# Mutating a nanobody against bacterial acylphosphatase

The target is a bacterial acylphosphatase: MAHKPPIARRFLVRGRVQGVGYRYFAQRAANELGVTGFARNLDDGRVEVYAVGPEDKLSQLAGLLHRGPRWADVRGVEEKEAAVQQYGSFRIEA

The starting nanobody, numbered sequentially like the target: EVQLVESGGGVVQPGGSLRLSCAASGFPVRYAEMYWYRQAAGIERELIASITIGGSTNYVDSVKGRFTISRDNSENTMYLQMNSLRAEDTGLYYCTAELDEYYLPPGTDEYGYWGQGTLVTVSS

This is the structural model for those sequences.
């Protein structure tokens, strides 16, 4: 596990996902998994999650993002490879 | 305790105006990202407008130029000014807020809050 370099993924979450606490849900999930990056709202109503960590942890994060918090209605999560950028934590961006 | 209470809905003719209010308690509106959703009969709730902590606003295309989201920190209230109303604007309007843990009880998993809604009817 510790021998594999971290990778980065970008998740684009669609549905009723803004105004429901989604970014804070993502931050809690990322912190518990030791994943860094950010979550932000997009102008089109989606939530973008950029995440850096071991592949198995990002797979676990993806599962949590498909579920979302209580008031969310997640109708799709698009996953893309992304360039690794260093973050000290998982942040919420406006 | 965090609460959001909508008011200002009513019956109005096409082309008319309404101003919705979302009175907040338990947190200052300037420090939350806040949103308006609406729900027409038989349709899922849809996001129509948002305002960030920094005051930036965003609107779906169907309301751009007609609706304006704003907030008044002294009254701790968010508003939706709705002009040039159309029949398709009829629905139940909800405000929401996203709060960080500073404003929430320790250990809470709930960061998104909703009001109960206020009804807007646009009819001849």
């Amino acid at each position: 596990m510790a021998h594999k370099p971290p990778i980065a993924r970008r998740f684009l979450v669609r549905g009723r996902v803004q105004g429901v606490g989604y970014r804070y849900f993502a931050q809690r999930a990322a912190n518990e998994l030791g994943v860094t990056g950010f979550a932000r709202n997009l102008d089109d109503g989606r939530v973008e999650v950029y995440a850096v960590g071991p592949e198995d942890k990002l797979s676990q994060l993806a599962g949590l993002l498909h579920r979302g918090p209580r008031w969310a209605d997640v109708r799709g999560v698009e996953e893309k490879e992304a360039a690794v950028q260093q973050y000290g934590s998982f942040r919420i961006e406006a | 305790e965090v609460q959001l209470v909508e008011s200002g809905g009513g019956v109005v003719q096409p082309g008319g105006s309404l101003r919705l209010s979302c009175a907040a308690s338990g947190f200052p509106v300037r420090y939350a990202e806040m949103y308006w959703y609406r729900q027409a009969a038989g349709i899922e709730r849809e996001l129509i407008a948002s305002i960030t902590i920094g005051g930036s606003t965003n609107y779906v295309d169907s309301v751009k130029g007609r609706f304006t989201i704003s907030r008044d920190n002294s009254e701790n209230t968010m508003y939706l000014q709705m002009n040039s109303l159309r029949a398709e604007d009829t629905g139940l309007y909800y405000c929401t807020a996203e709060l960080d843990e500073y404003y929430l009880p320790p250990g809470t998993d709930e960061y998104g809050y909703w009001g109960q809604g206020t009804l807007v009817t646009v009819s001849s």

Both the structures and the verdicts on whether a mutation strengthens, weakens or preserves binding are computed rather than measured.

## 1. D100->G

With D100->G in CDR3, predicted binding is improved. The aspartate lies against target Y24, which glycine only grazes, while binder Y111 gains a contact with target G21. Removing the side chain may let the loop settle differently against the target. This variant becomes the running best.

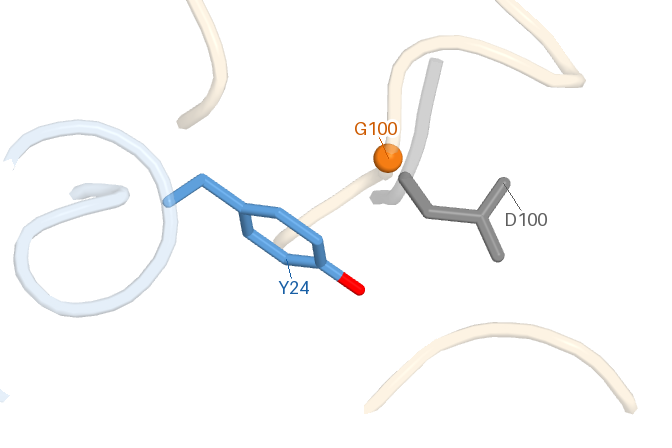
D100->G beside target Y24, with the old side chain in gray, the new one in orange and target residues in blue. Dashes in these pictures mark polar contacts in a single prediction; the discussion ignores those that don't recur across predictions.

## 2. Y111->F

Y111->F, also in CDR3, ranks far worse than the running best. The tyrosine rests on target G21 and Y24; with phenylalanine, the nanobody cannot be placed reliably. Only a hydroxyl is removed, and the old contacts do not explain so large an effect.

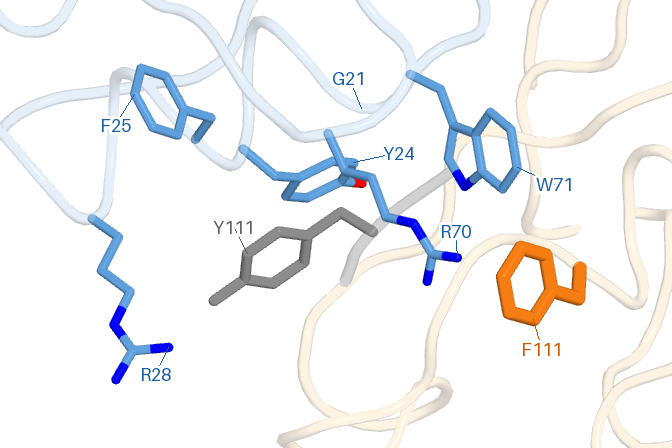
Y111->F overlaid on the earlier pose, near target G21, Y24, F25 and R28.

## 3. Y35->D/E98->D/G112->A

Y35->D/E98->D/G112->A sharply reduces predicted binding and leaves no trustworthy model of the complex. In the running best, Y35 of CDR1 covers target Q18 and G19 and hydrogen-bonds to R23 and N41. In CDR3, E98 hydrogen-bonds to the backbone of target G19, V20 and G21 and forms a salt bridge with R23, while G112 skims the same target loop. Any of the mutations could be responsible.

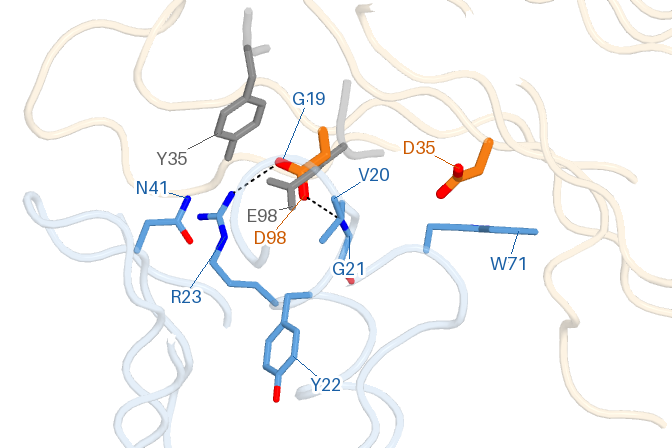
E98->D and Y35->D with target G19, V20, G21, R23 and N41.

## 4. Y111->N

Y111->N is computed to be strongly unfavorable. A small polar amide replaces the ring that lies on target G21 and Y24, and no dependable binding mode emerges. Lost aromatic packing may contribute, though variant 2 shows that a ring alone is insufficient in this background.

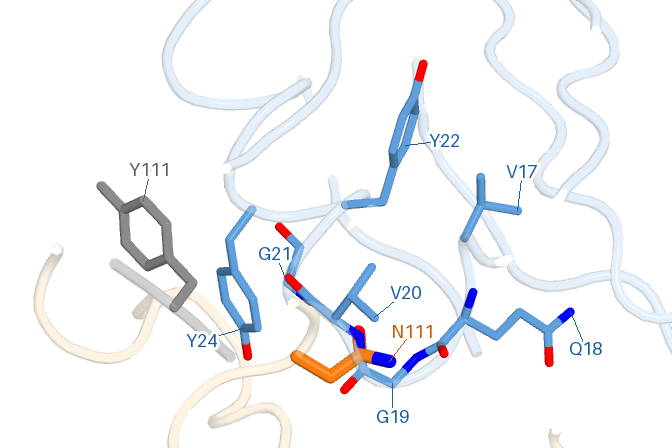
Y111->N superimposed on the earlier pose, with target G19, V20, G21 and Y24.

## 5. Y35->R

Y35->R makes a much poorer predicted binder, whose position on the target is uncertain. It gives up the tyrosine that touches target Q18 and G19 and bonds to R23 and N41. Arginine would also bring positive charge near target R23, a plausible source of repulsion.

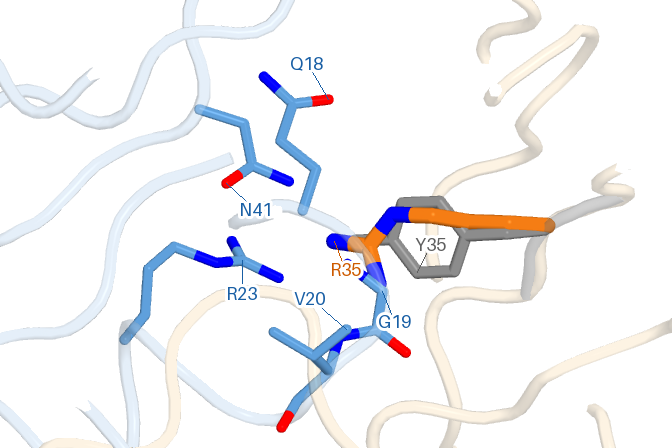
Y35->R laid onto the earlier pose, among target Q18, G19, R23 and N41.

## 6. N58->Y/L99->P/G112->N

The modelled interface deteriorates with N58->Y/L99->P/G112->N. In CDR2, Y58 lies against target D43 and D44 but loses asparagine's hydrogen bond to the D43 backbone. In CDR3, the P99 backbone bonds to target Y24, N112 bonds to the backbone of target G19, and L104 now meets target Y24. These added contacts do not explain the decline; strain in the loop is one possibility.

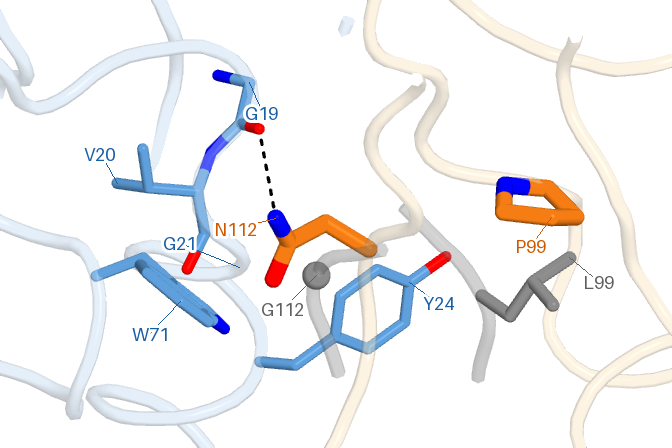
G112->N and L99->P with target G19, V20, G21, Y24 and W71.

## 7. G112->M

Predicted binding is greatly reduced by G112->M. The glycine makes only glancing contact with target V20, G21 and W71, yet the methionine variant has no convincing placement. There may be little room for a long side chain, or CDR3 may depend on glycine's backbone freedom.

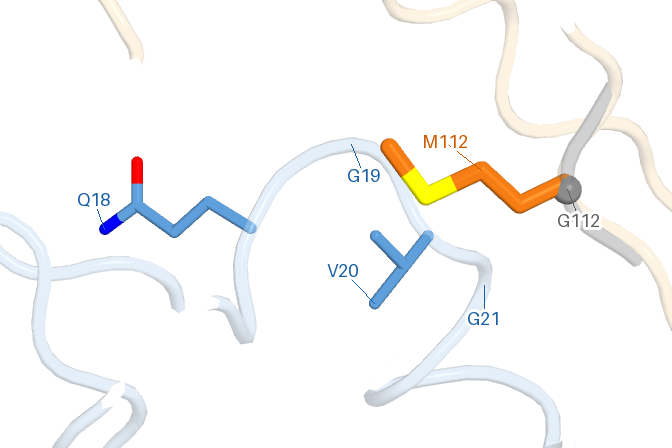
G112->M on the earlier pose, beside target Q18, G19, V20 and G21.

## 8. E98->D/G107->W/E110->Y

The CDR3 variant E98->D/G107->W/E110->Y ranks far worse. It shortens the acid that holds the target's G19 to G21 loop, adds bulk where glycine brushes target R28, and removes the glutamate that hydrogen-bonds to target W71. The resulting complex is too uncertain to interpret, and the effects cannot be separated.

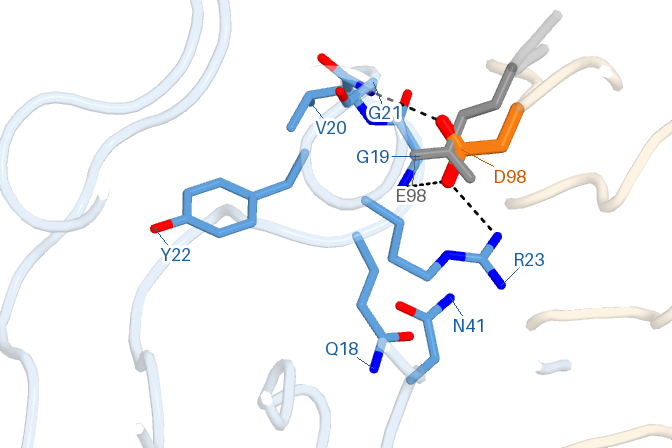
E98->D with target G19, V20, G21, R23 and N41.

## 9. E98->Y/D109->E/E110->W

E98->Y/D109->E/E110->W is computed to be highly unfavorable, with no reliable docking geometry. Tyrosine cannot reproduce the salt bridge from binder E98 to target R23, which is a likely cost. However, the longer acid near target R28 and the tryptophan near target W71 could also contribute. The running best still carries only D100->G.

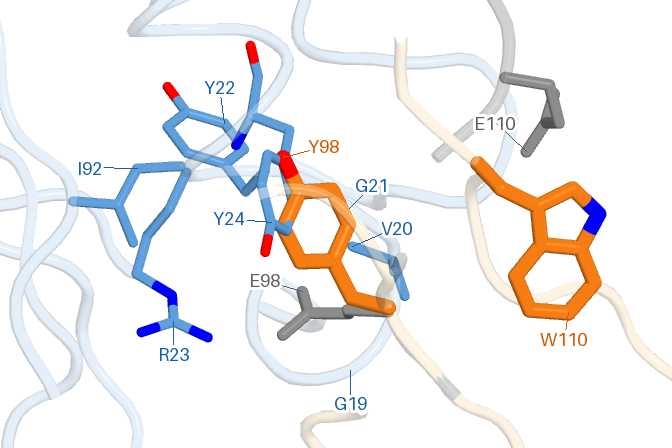
E98->Y and E110->W overlaid on the earlier pose, with target G19, G21, R23 and Y24.

## 10. N58->R/G100->D/Y111->F

The modelled interface improves with N58->R/G100->D/Y111->F, which becomes the running best. Binder R58 trades a hydrogen bond to the backbone of target D43 for a salt bridge with its side chain, and bonds to the backbone of target N41. The restored D100 again rests on target Y24. F111 keeps target G21 and Y24 and extends along the helix to F25 and R28. Elsewhere, binder E101 gains a salt bridge with target R28, while binder E110 loses its bond to target W71.

Y111->F alone ranks far worse in variant 2, and G100->D undoes the gain of variant 1. These mutations therefore seem to depend on their context, and none can take sole credit.

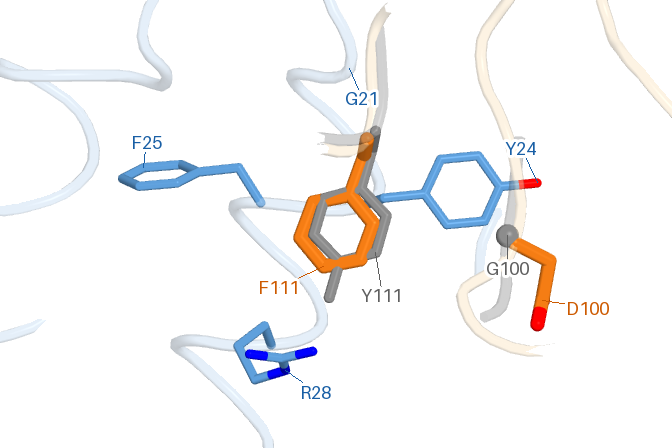
Y111->F and G100->D with target G21, Y24, F25 and R28.

## 11. D100->F

Against the new running best, D100->F ranks far worse. Although larger than aspartate, phenylalanine hardly reaches target Y24. Binder E101 also loses its salt bridge to target R28, and binder F111 leaves target F25. The ring probably rearranges CDR3 at its neighbors' expense.

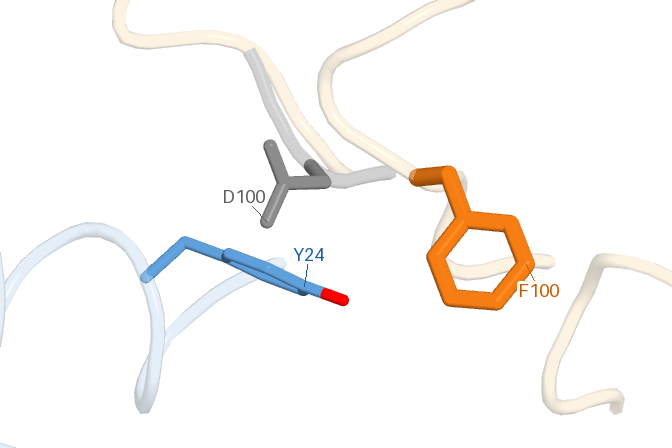
D100->F next to target Y24.

## 12. E33->D

E33->D in CDR1 gives a better predicted binder and is carried forward. Both acids form a salt bridge with target R23, so the contacts alone do not explain the gain. The shorter aspartate may hold the same charge pair with less flexibility to surrender on binding.

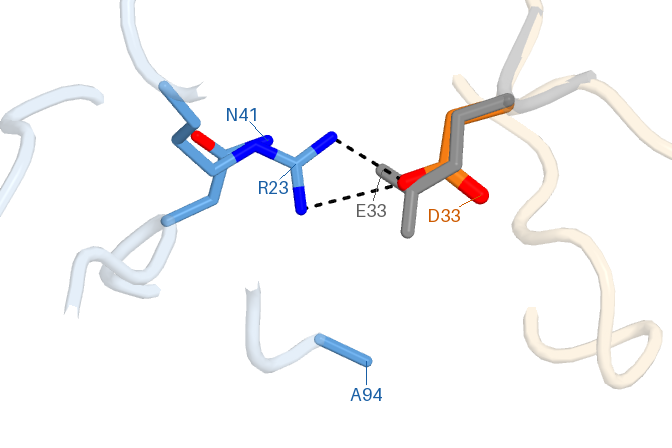
E33->D with target R23, N41 and A94.

## 13. G112->Q

With G112->Q, predicted binding is severely reduced. Glycine's light contact with target V20, G21 and W71 gives way to a complex that cannot be modelled with confidence. Polar glutamine fares like hydrophobic methionine, suggesting that size or backbone shape matters more here than polarity.

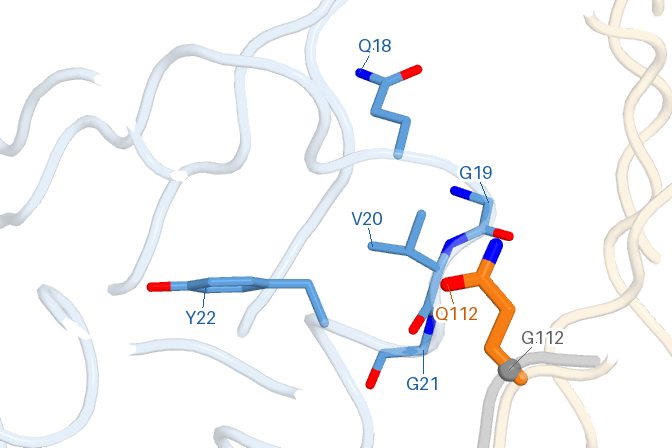
G112->Q superimposed on the earlier pose, along target Q18 to Y22.

## 14. D109->Y

The modelled interface deteriorates markedly with D109->Y in CDR3. Aspartate scarcely touches target R28, whereas tyrosine lies against it, so closer contact is no guarantee of a gain. Removing a negative charge near this arginine may cost more than the packing returns.

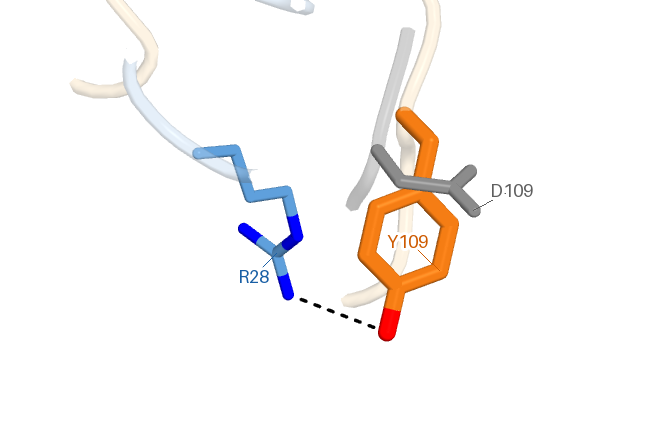
D109->Y beside target R28.

## 15. L99->D

L99->D is a far poorer predicted binder, with no well-defined placement. Leucine only brushes target Y24, so its interface contacts offer little explanation. It may support the shape of CDR3, or another acid amid binder E98, D100 and E101 may crowd too much charge together.

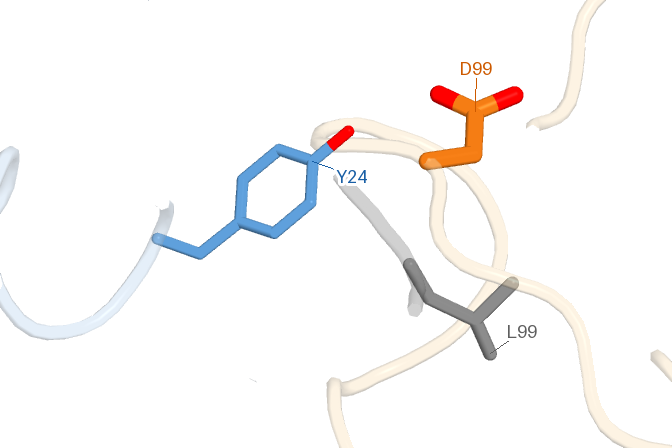
L99->D near target Y24.

## 16. R58->N/E98->D/F111->N

R58->N/E98->D/F111->N ranks far below the running best and yields no credible complex. It removes the charge paired with target D43, shortens the acid reaching target G19 to G21, and deletes the ring lying on target Y24, F25 and R28. Each is a plausible loss, but their shares are unknown.

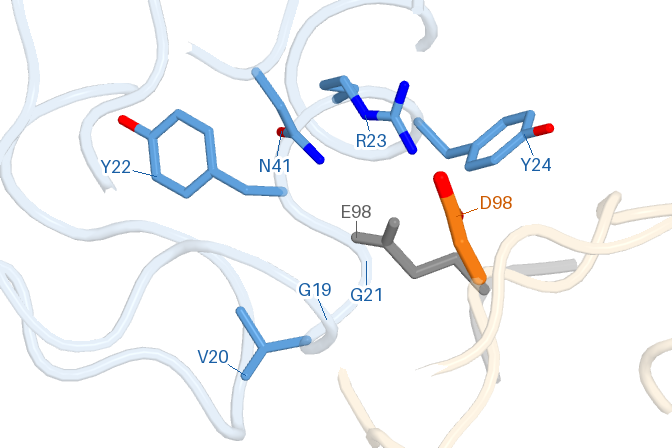
E98->D laid onto the earlier pose, with target G19, V20, G21, R23 and Y24.

## 17. E98->Q/D100->E/F111->L

Predicted binding drops steeply with E98->Q/D100->E/F111->L, and the binding mode is unresolved. Glutamine keeps glutamate's length but lacks the charge for target R23. E100 lengthens the side chain beside target Y24, and leucine offers the target helix no flat aromatic face. Substitutions that each look conservative can be costly together.

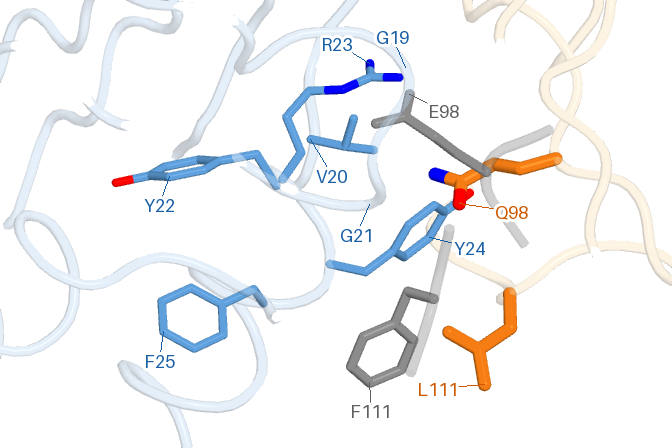
E98->Q and F111->L with target G19, G21, R23, Y24 and F25.

## 18. G112->N

On its own, G112->N is computed to be very unfavorable. An amide replaces the glycine beside target V20, G21 and W71, and the nanobody finds no reliable orientation. Asparagine does fit against target G19 and V20 in variant 6, perhaps helped by the different surrounding sequence, but that variant also ranks worse.

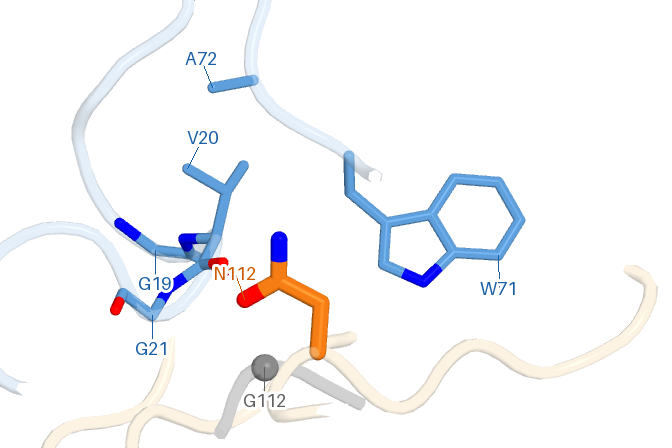
G112->N on the earlier pose, near target G19, V20, G21 and W71.

## 19. E98->D

E98->D alone greatly reduces predicted binding and leaves the complex poorly defined. The charge is kept, but the side chain is a methylene shorter. Glutamate's reach is probably needed to engage both the backbone of target G19 to G21 and target R23. This mutation may likewise account for variants 3, 8 and 16, though their other mutations are not thereby cleared.

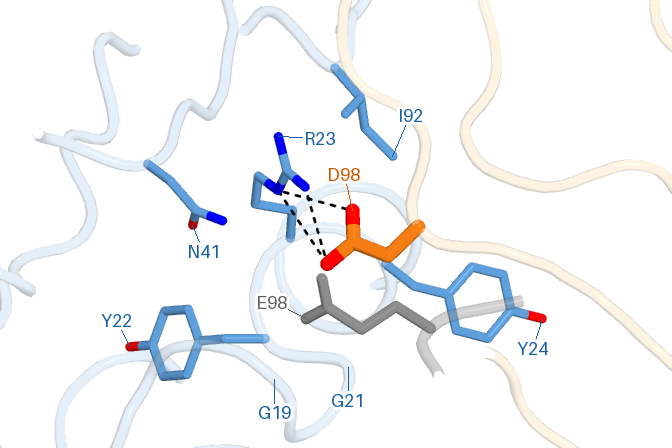
E98->D with target G19, G21, R23, Y24 and N41.

## The best design and what the target favors

The overall best is variant 12, which carries E33->D/N58->R/Y111->F and ranks far better than the start: EVQLVESGGGVVQPGGSLRLSCAASGFPVRYADMYWYRQAAGIERELIASITIGGSTRYVDSVKGRFTISRDNSENTMYLQMNSLRAEDTGLYYCTAELDEYYLPPGTDEFGYWGQGTLVTVSS

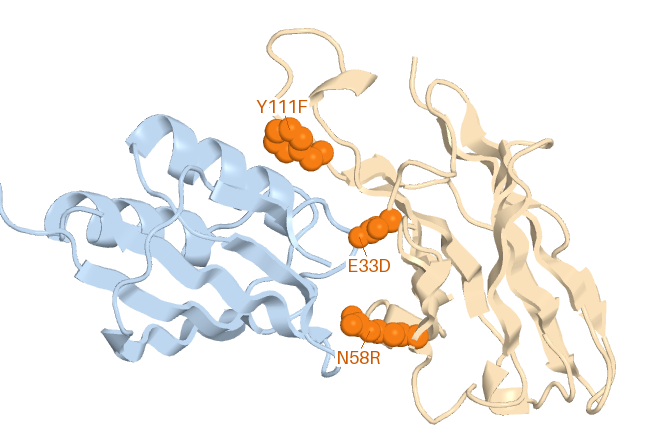
The whole final complex, with the target pale blue, the binder pale orange and side chains that differ from the start as orange spheres.

This design's interface is modelled with confidence. At its center, the predictions favor glutamate at binder position 98, with the length and charge to join the target's G19 to G21 backbone and R23. Binder Y35 engages the same region and is preferred to arginine. Binder Y37, L47, T96 and W114 also contact this target loop, but no variant tests them.

Around that center, the predictions favor complementary charges: the short acid D33 for target R23, E101 for target R28, and R58 for target D43. They also favor an aromatic ring at binder position 111, against target Y24, F25 and R28. R58 and F111 are supported only as a set with D100.

The predictions favor keeping binder G112 and L99 despite their faint contacts. They argue against shortening E98, putting a charged residue at position 35 or an acid at 99, and introducing bulky aromatics at 100 or 109, even where the larger side chain touches more of the target.